The starting design was a 77-residue helical minibinder that lay with its second and third helices against a loop-rich surface of the target, a TnsA endonuclease N-terminal domain-containing protein from Hyphomicrobiales. All structures and binding effects described here were computed, and none was checked by experiment.

Target sequence: MASGLVEDYLDQPPPVDFVDGDGRMATHTFDALLTLKDGTRAAVDVKPKSKVVKSGILEVQRLIQQQHGKSVADVYLVRTEDHIHPDDVADAKLLLRARRLLCEKADAIVAGLAASLHGWCRLRDLVAASGIGGDAFNAIVRLIGIGGLEVWDDARISYECFVRRARA

Starting binder sequence: SSAIYDKFVEELKKRGLTKALIIILLNAPRTKEKIEDALEDANSPEDLEDLMRQHFRRLMSAEDAEKAVEAFVEALQ

Leu51, on binder helix 3, sat against the target's aromatic Trp120, Trp152 and Phe162. Around it, binder Lys34, Asp37 and Ala38 also touched Trp152, while binder Asp47, Asp50 and Gln54 lined Phe162. Binder Arg30, Lys34, His55 and Arg58 converged on the target's Asp153. Binder Asp41 and Asn43, at the end of helix 2 and in the following loop, held the target loop running from His118 to Trp120. This design was the first baseline. Throughout, substituted residues belong to the binder and their contact partners to the target.

The first mutant was Arg30Glu+Leu51Val. Arg30, on helix 2, had formed a salt bridge with target Asp153, and Leu51 had made a backbone hydrogen bond to Trp152 in addition to its aromatic contacts. The pair was predicted to weaken binding greatly. The mutant could not be placed reliably on the target, so its contacts were unknown. Glutamate probably repelled Asp153, and the shorter valine may have fallen short of the rings, but the two effects could not be separated.

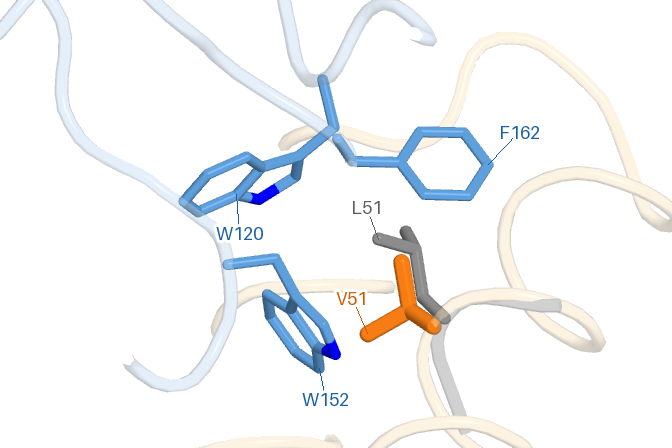
Leu51Val is overlaid on the baseline pose, with the old side chain in gray, the new one in orange, and target Trp120, Trp152 and Phe162 in blue. Here and below, any dashes link polar atoms that lie close in one sampled model; some don't hold up in repeat predictions, and the text doesn't count them.

Asn43Lys+Leu51Met changed the same leucine along with the loop asparagine, which had hydrogen-bonded to the backbone of target His118 and Trp120. Predicted affinity was much lower, and no dependable binding arrangement emerged. An asparagine amide can both donate and accept hydrogen bonds, which lysine's side chain cannot, and flexible methionine may have fitted the aromatic patch less snugly than leucine.

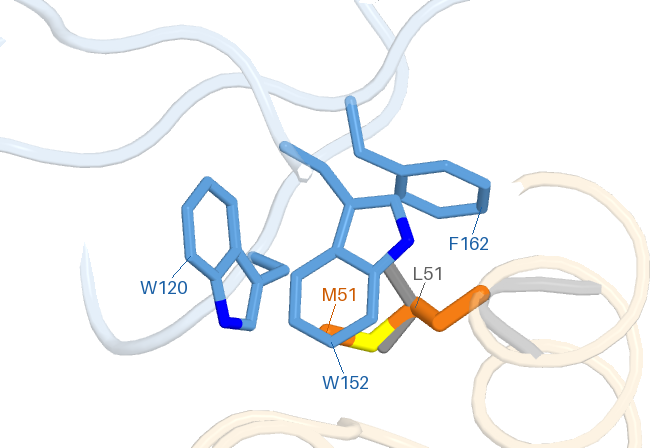
Leu51Met is laid onto the baseline pose among target Trp120, Trp152 and Phe162.

Arg30Trp+Asn43Gln replaced a salt-bridge partner of target Asp153 and the asparagine that held the backbone of His118 and Trp120. These substitutions were expected to hurt badly, and they left the binder's position uncertain. Tryptophan offered no positive charge to the aspartate. Glutamine kept the amide, but its extra carbon may have carried that group past its backbone partners.

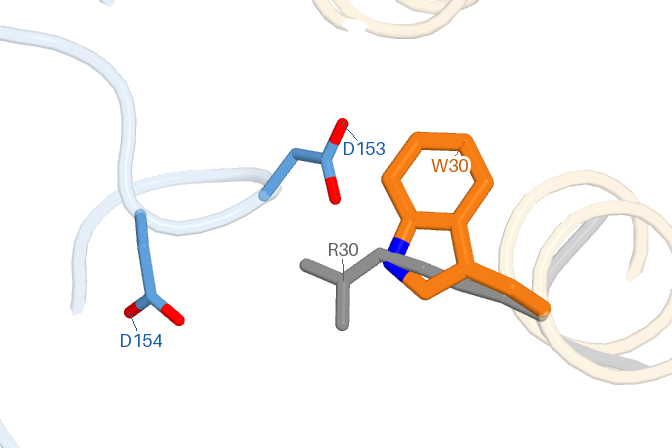
Arg30Trp is superimposed on the baseline pose beside target Asp153 and Asp154.

Next came Asp41Gly+Leu51Phe. Asp41 had rested against target Gly119, shared a main-chain hydrogen bond with Trp120 and formed salt bridges with Arg164 and Arg167, while Leu51 had occupied the aromatic patch. This mutant was predicted to weaken binding, though less severely than the preceding ones. Its contacts could not be assigned with confidence. Glycine may have loosened the end of helix 2, and phenylalanine may have crowded the target's rings.

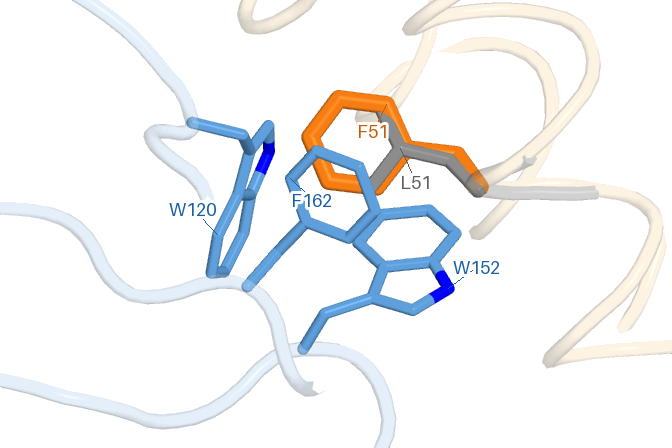
Leu51Phe appears on the baseline pose with target Trp120, Trp152 and Phe162.

Leu51Trp+His55Asn altered neighboring turns of helix 3, where Leu51 had met the aromatic patch and His55 had both touched and hydrogen-bonded to target Asp153. Predicted affinity fell sharply, with no trustworthy model of the complex. Tryptophan was plausibly too bulky for the leucine's place, and asparagine may have been too short to reach Asp153.

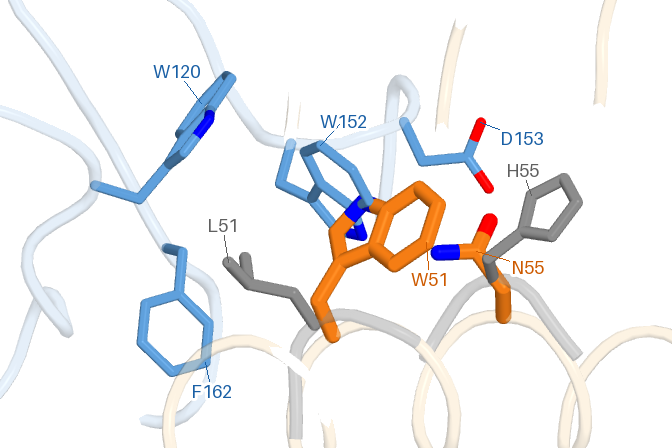
Leu51Trp+His55Asn is overlaid on the baseline pose near target Trp120, Trp152, Asp153 and Phe162.

In Lys34Phe+His55Phe, phenylalanines replaced two partners of target Asp153. Lys34 had formed a salt bridge with it while lying against Trp152, and His55 had hydrogen-bonded to it. The combination was predicted to weaken binding substantially. No reliable placement was found, but a likely cost was leaving the aspartate's charge beside nonpolar rings that could replace neither polar interaction.

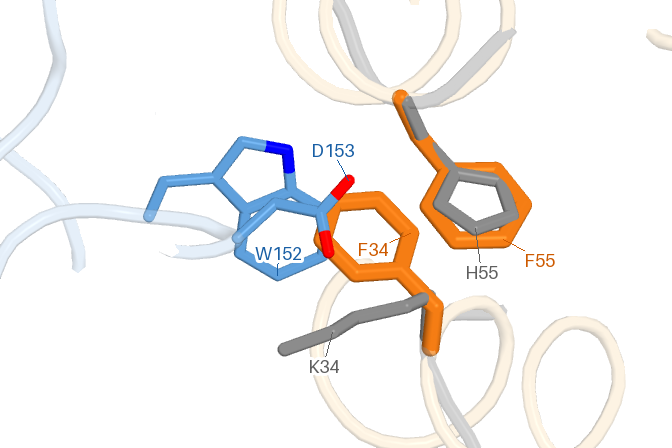
Lys34Phe+His55Phe is set on the baseline pose next to target Trp152 and Asp153.

Asp37Ala+Ala75Val combined substitutions on helices 2 and 4. Asp37 had lain against target Trp120 and Trp152, hydrogen-bonded to Trp120 and formed a salt bridge with Arg164, whereas Ala75 had no persistent target contact. Predicted affinity was higher, and this mutant became the baseline. Ala37 kept only the contact with Trp152, and Val75 did not engage the target, so the contacts did not explain the gain. Alanine may have favored the helix or spared the cost of stripping water from a charge, but an indirect effect of valine was also possible.

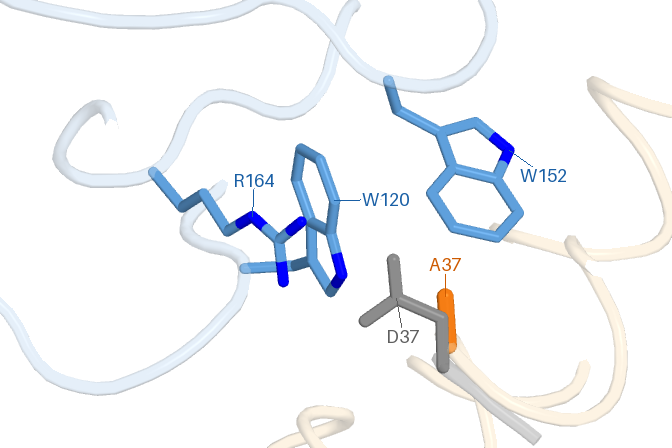
Asp37Ala is shown with target Trp120, Trp152 and Arg164.

Leu51Phe+Gln54Ile was built on that baseline. Leu51 had still occupied the aromatic patch, and Gln54 had leaned on target Phe162 while hydrogen-bonding to the backbone of Glu160. The pair was expected to hurt considerably, and it gave no convincing docked structure. Isoleucine's side chain could not supply glutamine's hydrogen bond, and the ring at position 51 may again have been too large.

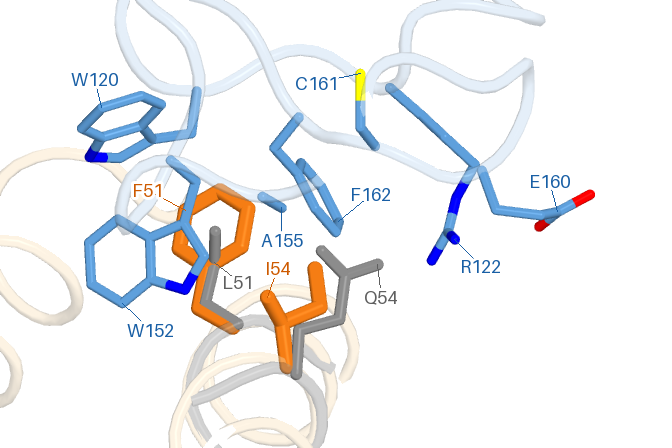
Leu51Phe+Gln54Ile is laid onto the baseline pose, with target residues including Trp120, Trp152, Glu160 and Phe162.

Ala37Asp+Asp41Asn restored aspartate where alanine had touched only target Trp152, and neutralized the residue that had contacted Gly119, Trp120, Arg164 and Arg167. Together the substitutions were predicted to strengthen binding, and both joined Val75 in the baseline. The binder shifted on the target. Asp37 regained its contacts with both tryptophans and Arg164, while Asn41 kept only the main-chain hydrogen bond to Trp120. The salt bridges from position 41 thus appeared dispensable. This stretch of helix may have done better with one acidic residue at positions 37 and 41 than with two, although neither substitution was tested alone.

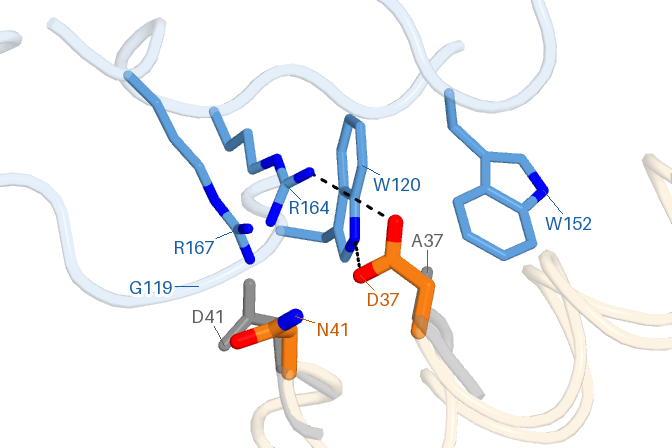
Ala37Asp+Asp41Asn is shown with the previous binder laid onto the new pose, beside target Gly119, Trp120, Trp152, Arg164 and Arg167.

Leu51Val was then tried by itself, shortening the side chain that had met target Trp120, Trp152 and Phe162. Predicted affinity was far lower, and the binder no longer had a well-defined position. This time the loss could be assigned to position 51. Valine branches closer to the backbone and favors helices less than leucine does, so it probably filled the patch poorly despite being hydrophobic.

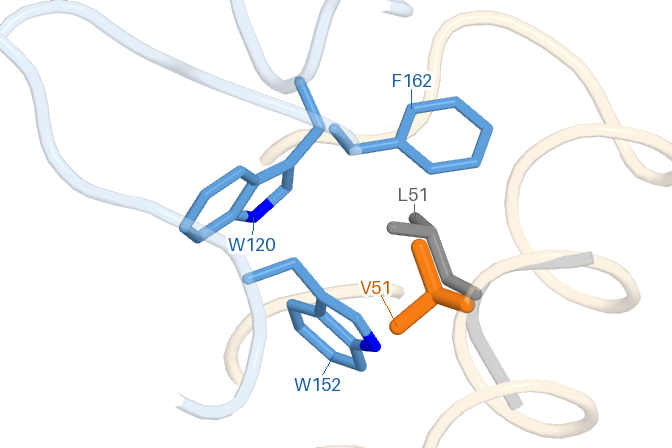
Leu51Val is superimposed on the baseline pose against target Trp120, Trp152 and Phe162.

Arg30Glu+Asp37Gln changed two charges on helix 2. In this baseline Arg30 had bound both the side chain and the backbone of target Asp153, and Asp37 had engaged Trp120, Trp152 and Arg164. The mutant was predicted to weaken binding severely, and its contacts remained unresolved. Repulsion between Glu30 and the target aspartate was again a plausible cause, and the longer glutamine may have fitted badly beside the tryptophans.

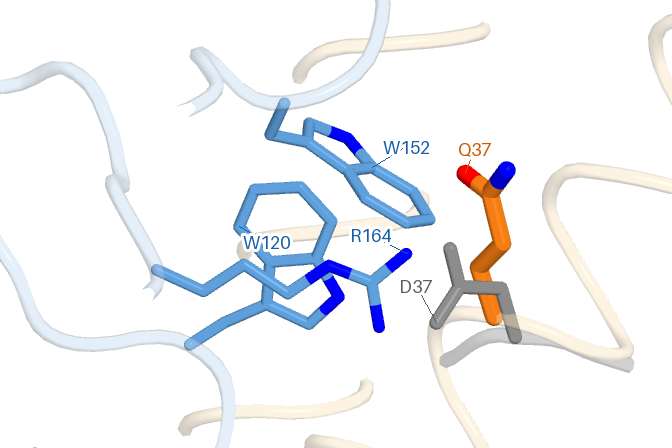
Asp37Gln is overlaid on the baseline pose with target Trp120, Trp152 and Arg164.

Leu26Asn lay earlier in helix 2, where the baseline's leucine had touched target Arg79, outside the main site. The substitution was expected to help and was carried into the baseline. Asn26 made no lasting target contact, and the binder shifted again. Losing the leucine may have let the helices settle better on the main site, but no new interaction at position 26 accounted for the gain.

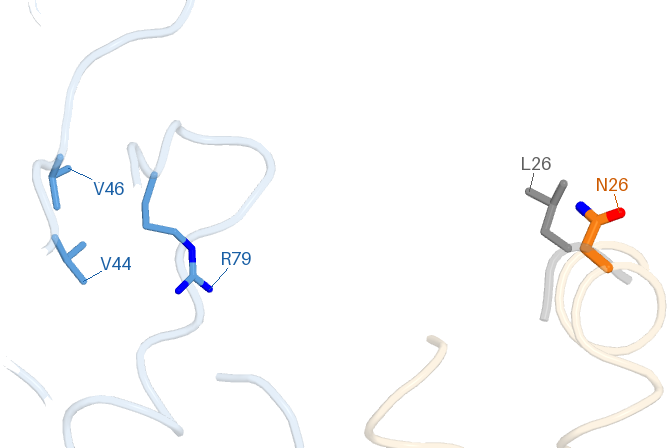
Leu26Asn is shown with target Val44, Val46 and Arg79.

Leu51Tyr+Gln54Trp put aromatic side chains in place of the leucine on the aromatic patch and the glutamine that had contacted target Glu160 and Phe162. Predicted affinity dropped steeply. With no dependable bound structure the cause was uncertain, but crowding by two large rings and loss of the hydrogen bond to the Glu160 backbone were both plausible.

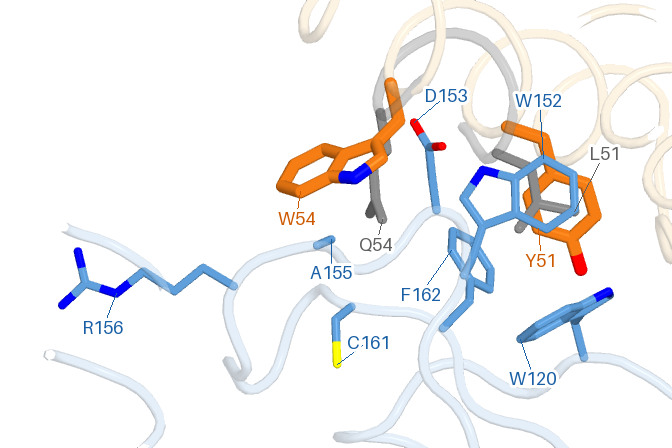
Leu51Tyr+Gln54Trp appears among target residues including Trp120, Trp152, Asp153 and Phe162.

Asp37Glu lengthened a side chain by one carbon while preserving its charge. Asp37 had by now formed salt bridges with both target Arg164 and Arg167, besides touching the two tryptophans and hydrogen-bonding to Trp120. The substitution was predicted to weaken binding greatly. Glu37 retained only the contact with Trp152, losing the hydrogen bond and the salt bridges. Negative charge was apparently useful here only at aspartate's reach.

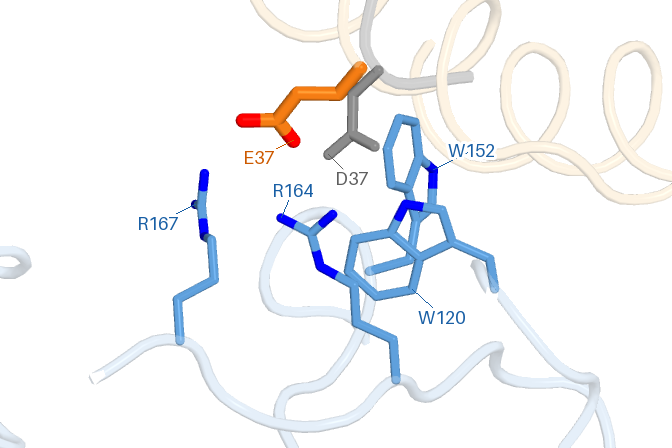
Asp37Glu is shown beside target Trp120, Trp152, Arg164 and Arg167.

Asp37Leu exchanged the same aspartate, with its tryptophan and arginine partners, for a nonpolar residue of similar branching. It was expected to hurt a great deal, and the binder could not be positioned with confidence. Leucine could form neither the hydrogen bond nor the salt bridges. Since alanine had also lacked them and had been tolerated in an earlier background, leucine's greater bulk probably contributed.

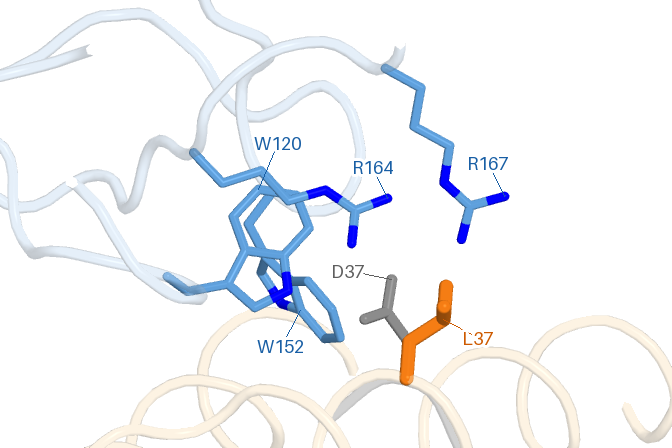
Asp37Leu is drawn with target Trp120, Trp152, Arg164 and Arg167.

Leu51Val was repeated on the baseline carrying Asn26, in which the leucine had still contacted target Trp120, Trp152 and Phe162. Once more predicted affinity was much lower, with no reliable complex. The newer background evidently did not make up for what was probably the same gap in packing.

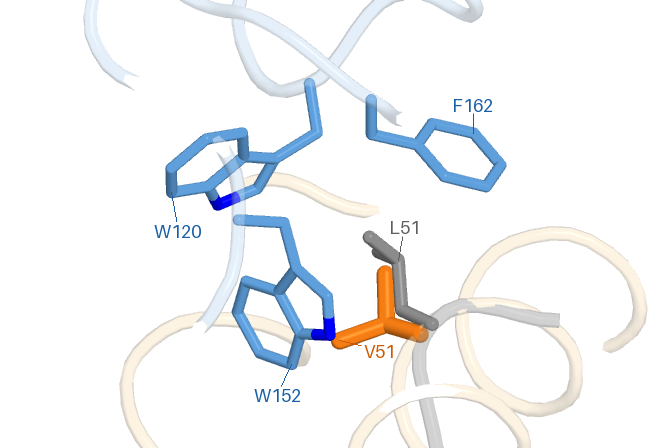
Leu51Val is laid onto the baseline pose alongside target Trp120, Trp152 and Phe162.

Asn41Phe placed an aromatic ring at the end of helix 2, where asparagine had made only a main-chain hydrogen bond with target Trp120. It was predicted to strengthen binding and was kept. Phe41 preserved that bond and also packed against Gly119 and Arg164. Glycine leaves the backbone accessible and arginine offers a broad surface to a ring, so added packing was the likely benefit.

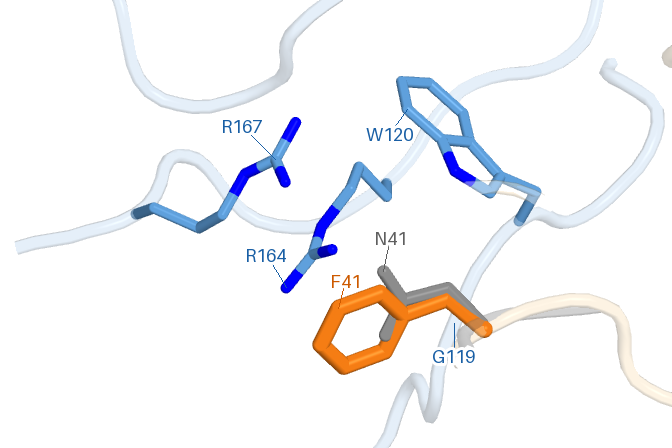
Asn41Phe is shown with the previous binder laid onto the new pose, near target Gly119, Trp120, Arg164 and Arg167.

That mutant was the best design overall. It differed from the start by Leu26Asn+Asp41Phe+Ala75Val, its predicted affinity was far higher than the starting design's, and its interface was modeled with confidence. Most of the original contacts survived, although binder Asp37 now formed its salt bridge with target Arg167, and binder Lys34 touched target Asp153 without forming one.

Final binder sequence: SSAIYDKFVEELKKRGLTKALIIILNNAPRTKEKIEDALEFANSPEDLEDLMRQHFRRLMSAEDAEKAVEAFVEVLQ

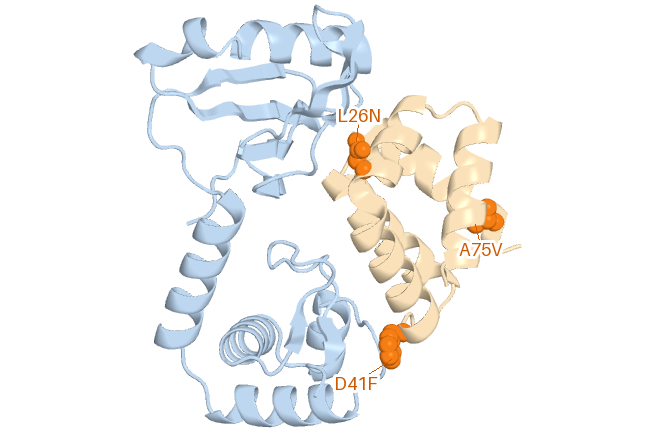
The whole final complex is shown with the target in pale blue, the binder in pale orange, and the side chains that differ from the start as orange spheres.

Taken together, the predictions favored a binder with leucine at position 51 against target Trp120, Trp152 and Phe162. Valine there was expected to be very costly by itself, and methionine and the aromatic residues appeared only in double mutants with lower predicted affinity. Binder position 37 called for a short side chain, with aspartate reaching target Trp120 and a nearby arginine. Alanine was tolerated in one background, whereas glutamate and leucine were substitutions to avoid. Binder position 41 was where added bulk paid off, with phenylalanine covering target Gly119 and Arg164 while the main chain held Trp120.

The predictions also favored keeping the polar rim: binder Arg30, Lys34 and His55 around target Asp153, binder Asn43 on the backbone of target His118 and Trp120, and binder Gln54 on the backbone of target Glu160. That evidence came only from paired substitutions, so the weight of each residue remained uncertain. Binder Asp50 and Arg58 kept contacts with target Arg122 and Asp153, respectively, but were never varied. Away from the interface, asparagine was favored over leucine at binder position 26, while Val75 was carried along without a separate test. The combinations to avoid were those that put acidic or nonpolar residues beside target Asp153, replaced the amides holding the target's backbone, or pushed large rings from helix 3 into the aromatic patch.